Target, an HPr family phosphotransferase system protein from Desulfomonile tiedjei: MILNYELLETKLTVSNELGLHARVATMMVQAMQNYSSQVTLVKDGVEVDARSVLGLLLLAATPGCEITVRAYGPDSEQAIQEISRLIQNEEPEKG

Starting binder, a nanobody (VHH) of 113 residues: DVQLQASGGGSVQAGGSLRLSCVASQNLSDDWTMGWYRQVPGSQRERVALIRGKLEIYAGSVEGRFTISRDNAKNSIYLQMNNLKPEDSAVYYCRARETGDYWGQGTQVTVSS

Backbone model:
Amino acid sequence: MILNYELLETKLTVSNELGLHARVATMMVQAMQNYSSQVTLVKDGVEVDARSVLGLLLLAATPGCEITVRAYGPDSEQAIQEISRLIQNEEPEKG
Amino acid sequence: DVQLQASGGGSVQAGGSLRLSCVASQNLSDDWTMGWYRQVPGSQRERVALIRGKLEIYAGSVEGRFTISRDNAKNSIYLQMNNLKPEDSAVYYCRARETGDYWGQGTQVTVSS
Repeated sequence: MILNYELLETKLTVSNELGLHARVATMMVQAMQNYSSQVTLVKDGVEVDARSVLGLLLLAATPGCEITVRAYGPDSEQAIQEISRLIQNEEPEKG
Repeated sequence: DVQLQASGGGSVQAGGSLRLSCVASQNLSDDWTMGWYRQVPGSQRERVALIRGKLEIYAGSVEGRFTISRDNAKNSIYLQMNNLKPEDSAVYYCRARETGDYWGQGTQVTVSS
């Protein structure tokens, strides 16, 4: 049973009070360990891997900015939903 | 059981617009993921647009052209399809999912060049 996957995208506003800083970046990388999909974040033409703390920090996403999340894979919908929770100041469920 | 009734399909020329509607038989909370899928004969269904609460997720091929929306007072979701292309031709299905998983009947969209 093989499913065709499509690239899913969503635009999110960073509403976390401190933006995408070290703590949120670490939480995101840890949360992504629960998913199989390839996930990237895009801001101002710069695309970084959601599993790279350094990449996420280089994105320099401050509160109020808009980013695009791109996900491809079997659990891409769920991965996007988790990133949305993290950016909106919600803690992920620990795995 | 939740019943879903999809409508709004039709034939348009490339560059045109259509608006699909899907009415649920009961009120669905923001915890439900609702959305639109499409299928061309011989292919598997693909996700087009999903909505849960305020989170909107799109297939990359339709991002910027399609908009999903939800009207809880009417138990409905919509898909506004702009700048339609022949490759958007398909049967479109709506879906509502939480603990259960429900599909509407399809509505045909045909885009001619």

The site on the target comprised a strand with its leading loop (Tyr5 to Leu12), the loop residue Gly73, and a helix face bearing Ser76, Glu77, Ile80, Gln81 and Ser84. Both chains are numbered sequentially, without antibody numbering. All structures and binding outcomes were computed, and none was tested experimentally.

In the starting model, the binder's Glu56, Tyr58 and Gly60 hydrogen-bonded through their backbones to the target's Thr10, Glu9 and Leu7, while its Leu50, Leu55 and Ile57 lay against the strand and helix. Binder residues Arg47, Glu63 and Arg97 formed salt bridges with Glu6, Lys11 and Glu77, respectively. Each variant was made from, and compared with, the best design so far, termed the template.

The first variant, I57L + Y58N, altered CDR2, where Ile57 rested on the target's Leu8 and Ile80 and Tyr58 paired backbones with its Glu9. Predicted binding was much weaker, and no reliable pose emerged. Both swaps introduced residues less inclined to form a strand, which may have loosened the pairing, but their effects could not be separated.

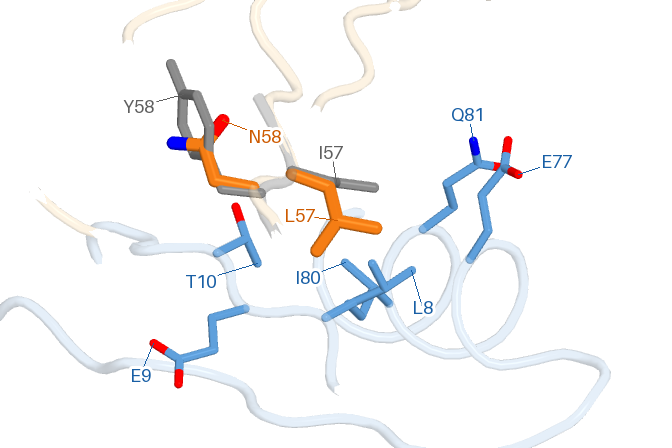
I57L + Y58N overlaid on the template pose near Leu8, Glu9 and Ile80, with old side chains gray, new ones orange and target residues blue. These views use one predicted model apiece and draw its polar contacts as dashes; a bond that most other predictions lack is treated as absent in the text.

D31K + T33V changed CDR1. Asp31 had no lasting contact with the target, and Thr33 only grazed its Glu77 and Gln81. Predicted affinity fell sharply, leaving the binder without a dependable placement. Either the charge reversal or the loss of a hydroxyl could have been responsible.

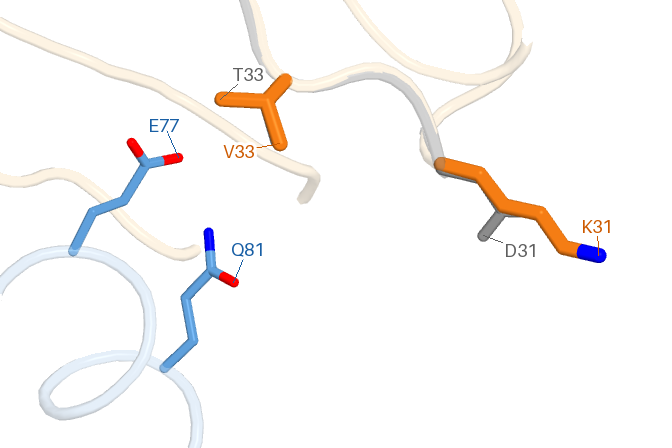
D31K + T33V overlaid on the template pose, with the target's Glu77 and Gln81.

In R52F, a CDR2 arginine that brushed the target's Gln81 became phenylalanine. Predicted binding was greatly reduced, and the complex could not be modelled with confidence. So light a contact hardly explained the loss, although a rigid, nonpolar ring may have been ill suited to this polar part of the helix.

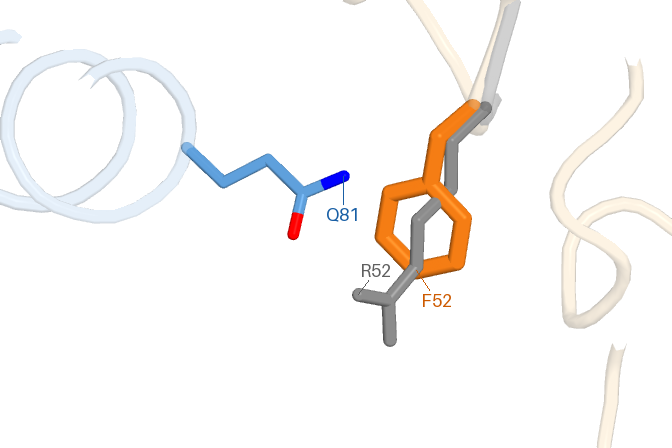
R52F overlaid on the template pose beside the target's Gln81.

T33V was then examined alone, replacing the threonine at the fringe of the target's Glu77 and Gln81. Predicted binding was far weaker, with no convincing pose, so this swap was enough to account for the earlier result with D31K + T33V. Valine has nearly the shape of threonine, suggesting that the hydroxyl mattered, perhaps for the loop's conformation or its polar surroundings.

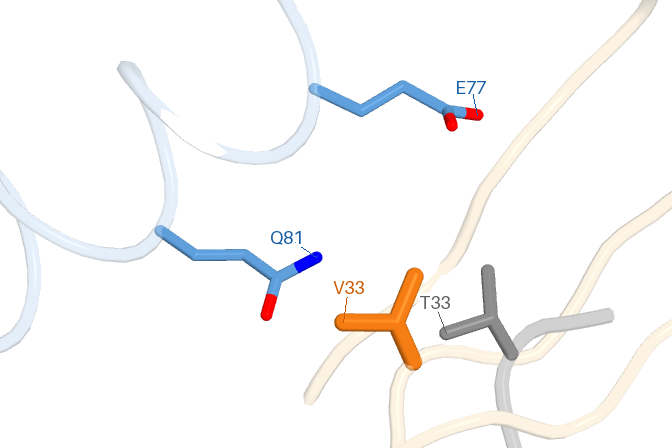
T33V with the target's Glu77 and Gln81.

E56S shortened a CDR2 residue whose backbone hydrogen-bonded to the target's Thr10. Predicted affinity dropped steeply, and the binder's position became uncertain. Serine can make the same backbone bond, so the contacts offered no explanation. A small side chain may have supported the extended conformation less well.

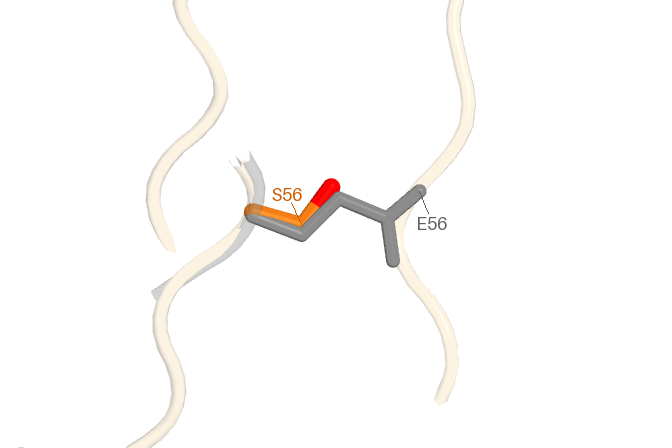
E56S overlaid on the template pose, with no target residue close enough to be drawn.

R52N + I57Y replaced both the arginine skirting the target's Gln81 and the isoleucine seated on its Leu8 and Ile80. The outcome was a large reduction in predicted binding, without a credible pose. Tyrosine may have been too bulky for the space between strand and helix, while asparagine lacked arginine's reach and charge. Neither effect was isolated.

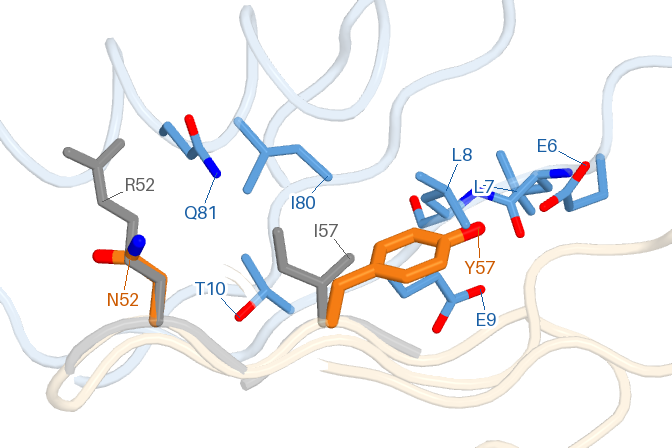
R52N + I57Y overlaid on the template pose near the target's Leu8, Ile80 and Gln81.

The variant L55S + Y58V involved Leu55, which lay across the target's Thr10, Gln81 and Ser84, and Tyr58, the backbone partner of Glu9. Predicted binding was much weaker, and no pose could be trusted. Serine would have removed most of the nonpolar surface at position 55, a plausible cause, though the valine may also have contributed.

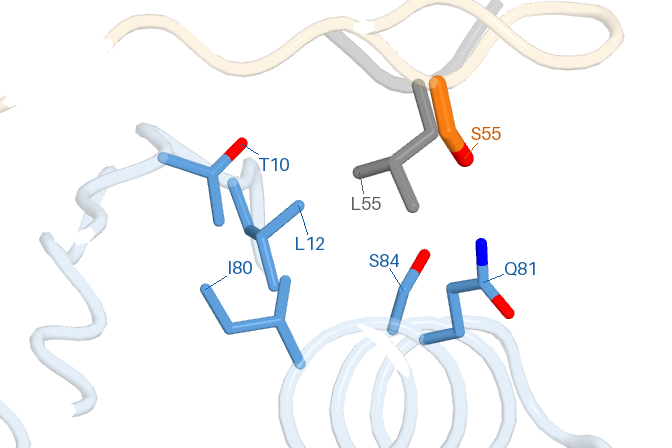
L55S overlaid on the template pose among the target's Thr10, Gln81 and Ser84.

L55Y + E56K placed an aromatic ring at the same leucine and reversed the charge of the neighbouring residue, which was bonded through its backbone to the target's Thr10. Predicted affinity fell a long way, with no well-defined complex. Crowding by the ring or a changed charge balance might each have been at fault.

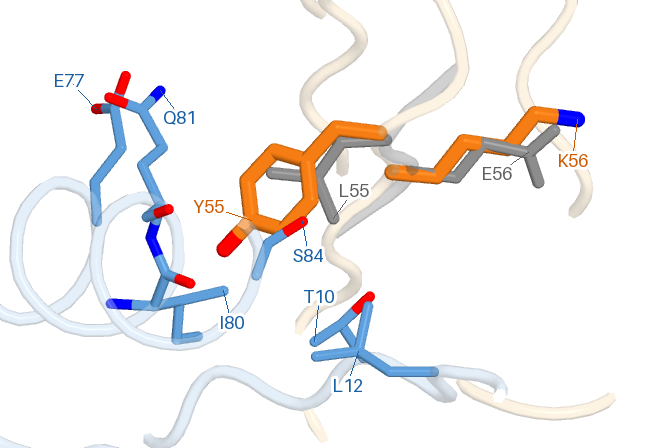
L55Y + E56K overlaid on the template pose near the target's Thr10, Gln81 and Ser84.

L55F changed only the leucine touching the target's Thr10, Gln81 and Ser84. Predicted binding was severely reduced, and the model gave no secure placement. Because phenylalanine is also hydrophobic, the position appeared to depend on size and shape as well as nonpolar character.

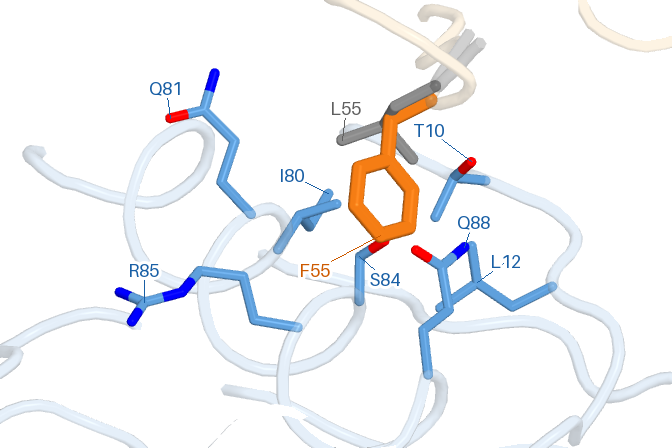
L55F overlaid on the template pose near the target's Thr10, Gln81 and Ser84.

L50M exchanged a CDR2 leucine that leaned on the target's Glu77 for methionine. Predicted binding was improved, and this variant became the template. Met50 kept the contact with Glu77 and also reached Leu8. Its longer, unbranched side chain probably spanned the gap from helix to strand, extending the hydrophobic contact that Ile57 already made there.

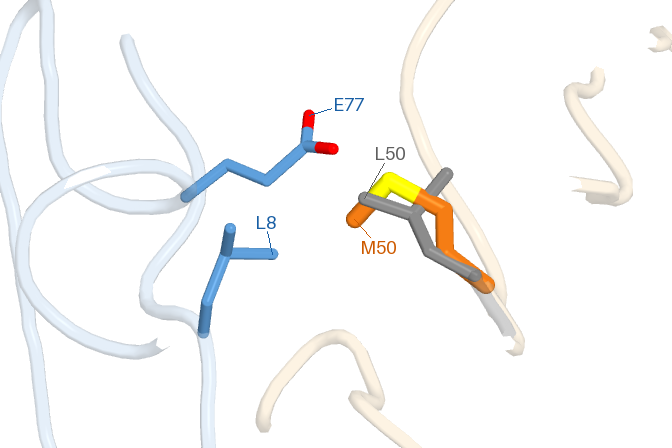
L50M with the target's Leu8 and Glu77.

On this template, L55I substituted an isomer for the leucine lying on the target's Thr10, Gln81 and Ser84. Predicted affinity fell heavily, and no reliable pose remained. Isoleucine has the same volume but branches nearer the backbone, so the fit seemed to require leucine's particular shape.

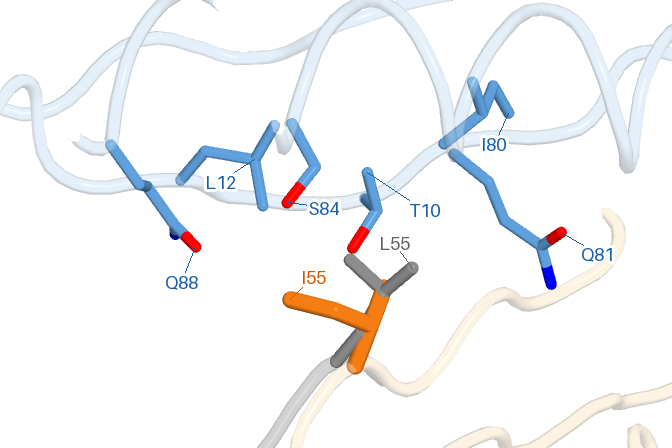
L55I among the target's Thr10, Ile80, Gln81 and Ser84.

D31K + T99S combined swaps in CDR1 and CDR3, at residues that had no persistent contact with the target. Predicted binding was stronger, and both were carried forward. Lys31 only just met the target's Lys94, and Ser99 still made no steady contact, so the contacts did not explain the gain. Added positive charge may have suited this acidic target, but neither swap could be credited alone. D31K was evidently tolerated in this design, which retained Thr33.

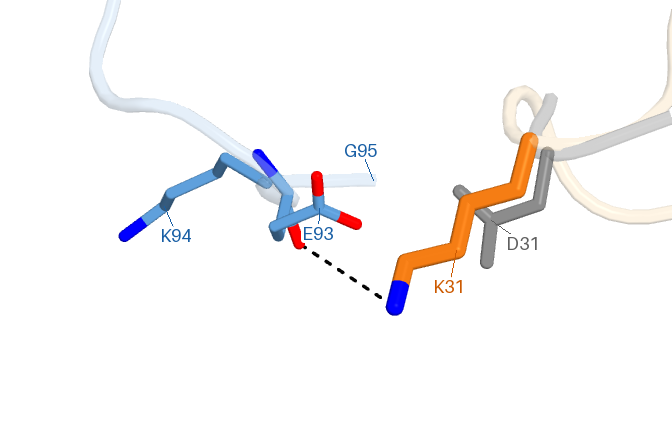
D31K near the target's Glu93, Lys94 and Gly95.

M50L restored leucine in place of the methionine spanning the target's Leu8 and Glu77. Predicted binding was reduced, and the template kept Met50. Leu50 touched Glu77 but no longer Leu8, and a new salt bridge from the binder's Arg47 to Glu77 did not compensate. This supported the inference that methionine helped by reaching the strand.

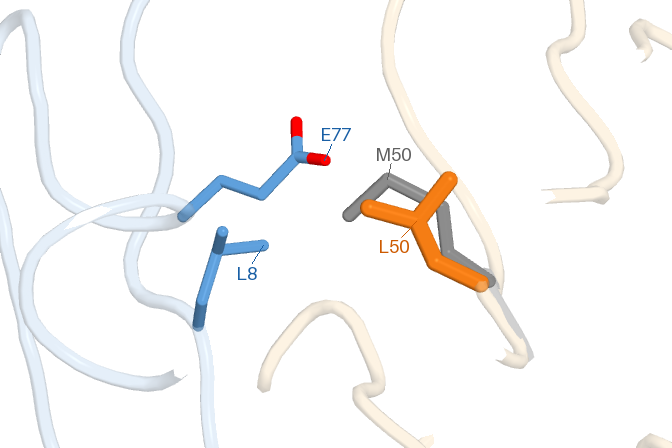
M50L with the target's Leu8 and Glu77.

D30K reversed the charge of another CDR1 aspartate with no stable target contact. Predicted affinity rose, and the swap entered the template. Lys30 likewise formed no steady contact, while elsewhere the binder's Glu46 came to rest against the target's Glu6 despite their like charges. These contacts gave no clear reason for the gain, which may have reflected longer-range attraction to the negatively charged target.

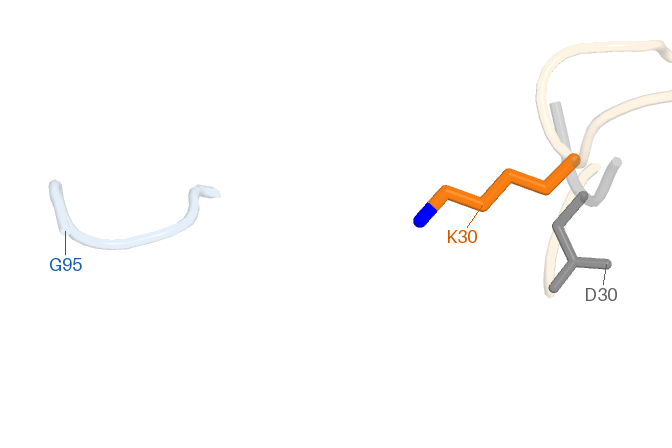
D30K with the target's Gly95.

L55S + I57T introduced small hydroxyl-bearing side chains in CDR2. In the template, Leu55 now touched the target's Ile80 as well as Thr10, Gln81 and Ser84, and Ile57 covered Leu8 and Ile80. Predicted binding was far weaker, with no trustworthy pose. Together the swaps probably stripped away much of the nonpolar cover over Ile80.

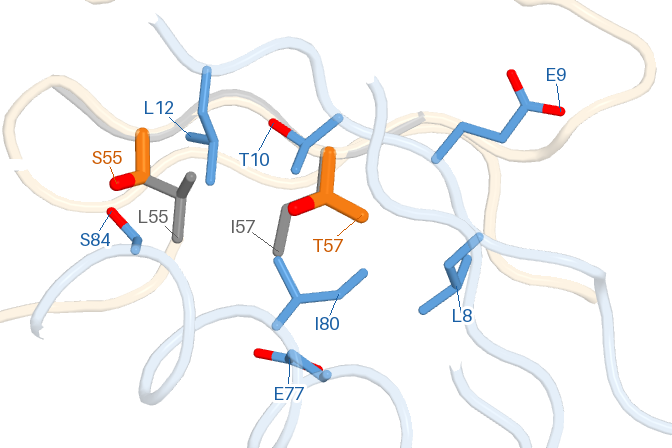
L55S + I57T overlaid on the template pose near the target's Leu8, Thr10 and Ile80.

In R52K + Y58P, the residues replaced were Arg52, by then hydrogen-bonded to the target's Gln81, and Tyr58, paired with its Glu9. A large fall in predicted affinity followed, and the pose was unresolved. Proline lacks the amide hydrogen used in strand pairing, and lysine keeps arginine's charge without its hydrogen-bonding geometry, so either could have been the cause.

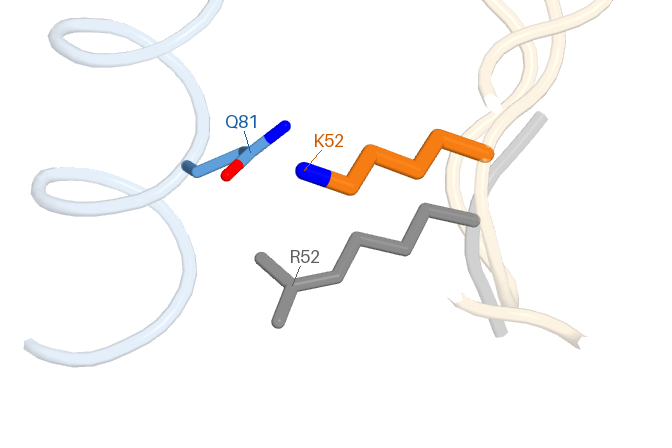
R52K beside the target's Gln81.

I57E put a carboxylate where isoleucine had contacted the target's Leu8 and Ile80. Predicted binding was drastically reduced, and no confident placement was obtained. Burying a charge against these hydrophobic residues would be costly, and the target's nearby Glu77 may have added repulsion.

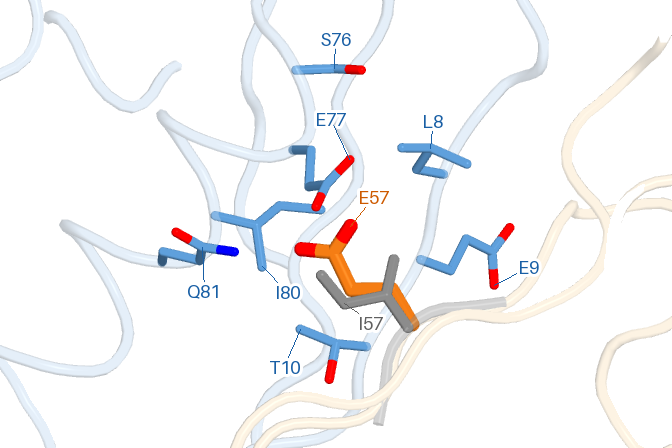
I57E overlaid on the template pose near the target's Leu8, Glu77 and Ile80.

E56L replaced the glutamate whose backbone bonded to the target's Thr10. Predicted binding was essentially unchanged, and the template was retained. Leu56 preserved that bond, while the binder's Arg47 gained a salt bridge to Glu77 and its Glu46 lost contact with Glu6. The negative charge at position 56 thus seemed dispensable. Taken with E56S, this suggested that a larger side chain helped hold the backbone in place.

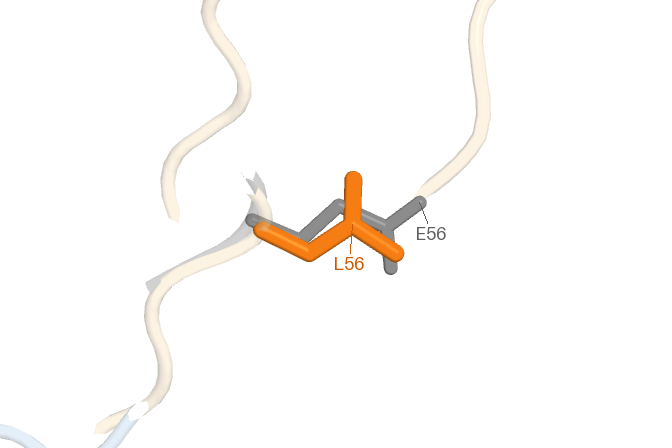
E56L, with no target residue close enough to be drawn.

The best design overall was D30K + D31K + L50M + T99S, which had a confidently modelled interface and much stronger predicted binding than the starting nanobody.

Final sequence: DVQLQASGGGSVQAGGSLRLSCVASQNLSKKWTMGWYRQVPGSQRERVAMIRGKLEIYAGSVEGRFTISRDNAKNSIYLQMNNLKPEDSAVYYCRARESGDYWGQGTQVTVSS

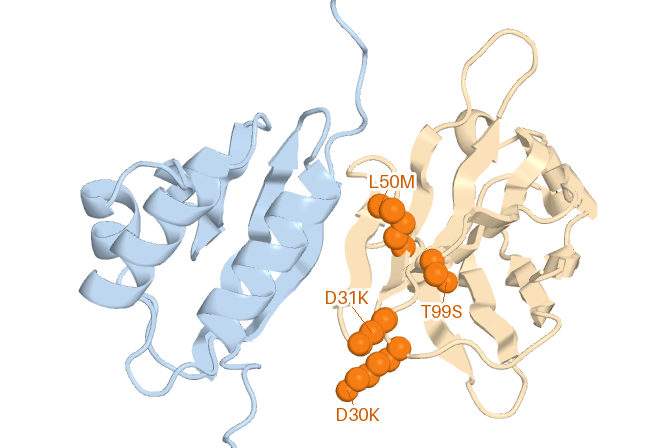
The final complex, with the target pale blue, the binder pale orange and side chains that differ from the start as orange spheres.

Overall, the predictions favored a binder that paired its backbone with the target's Leu7, Glu9 and Thr10 and covered Leu8 and Ile80 with closely fitting nonpolar side chains. That meant methionine at binder position 50, long enough to reach Leu8, leucine at 55, where even isoleucine and phenylalanine fared poorly, and isoleucine at 57. Position 56 accepted glutamate or leucine. Tyr58 was never swapped alone, so the need for its ring remained open.

Around this core, the favored design kept Thr33, the hydrogen bond from Arg52 to the target's Gln81, and the salt bridges from Arg47, Glu63 and Arg97 to Glu6, Lys11 and Glu77, although those bridging residues were never varied. Lysine was preferred to aspartate at binder position 30, and possibly at 31, where it arrived together with Ser99. The predictions argued against reshaping Leu55, placing an acid at 57, shrinking 56 to serine, putting phenylalanine at 52 or removing the hydroxyl at 33. On chemical grounds, proline within the paired strand was also best avoided.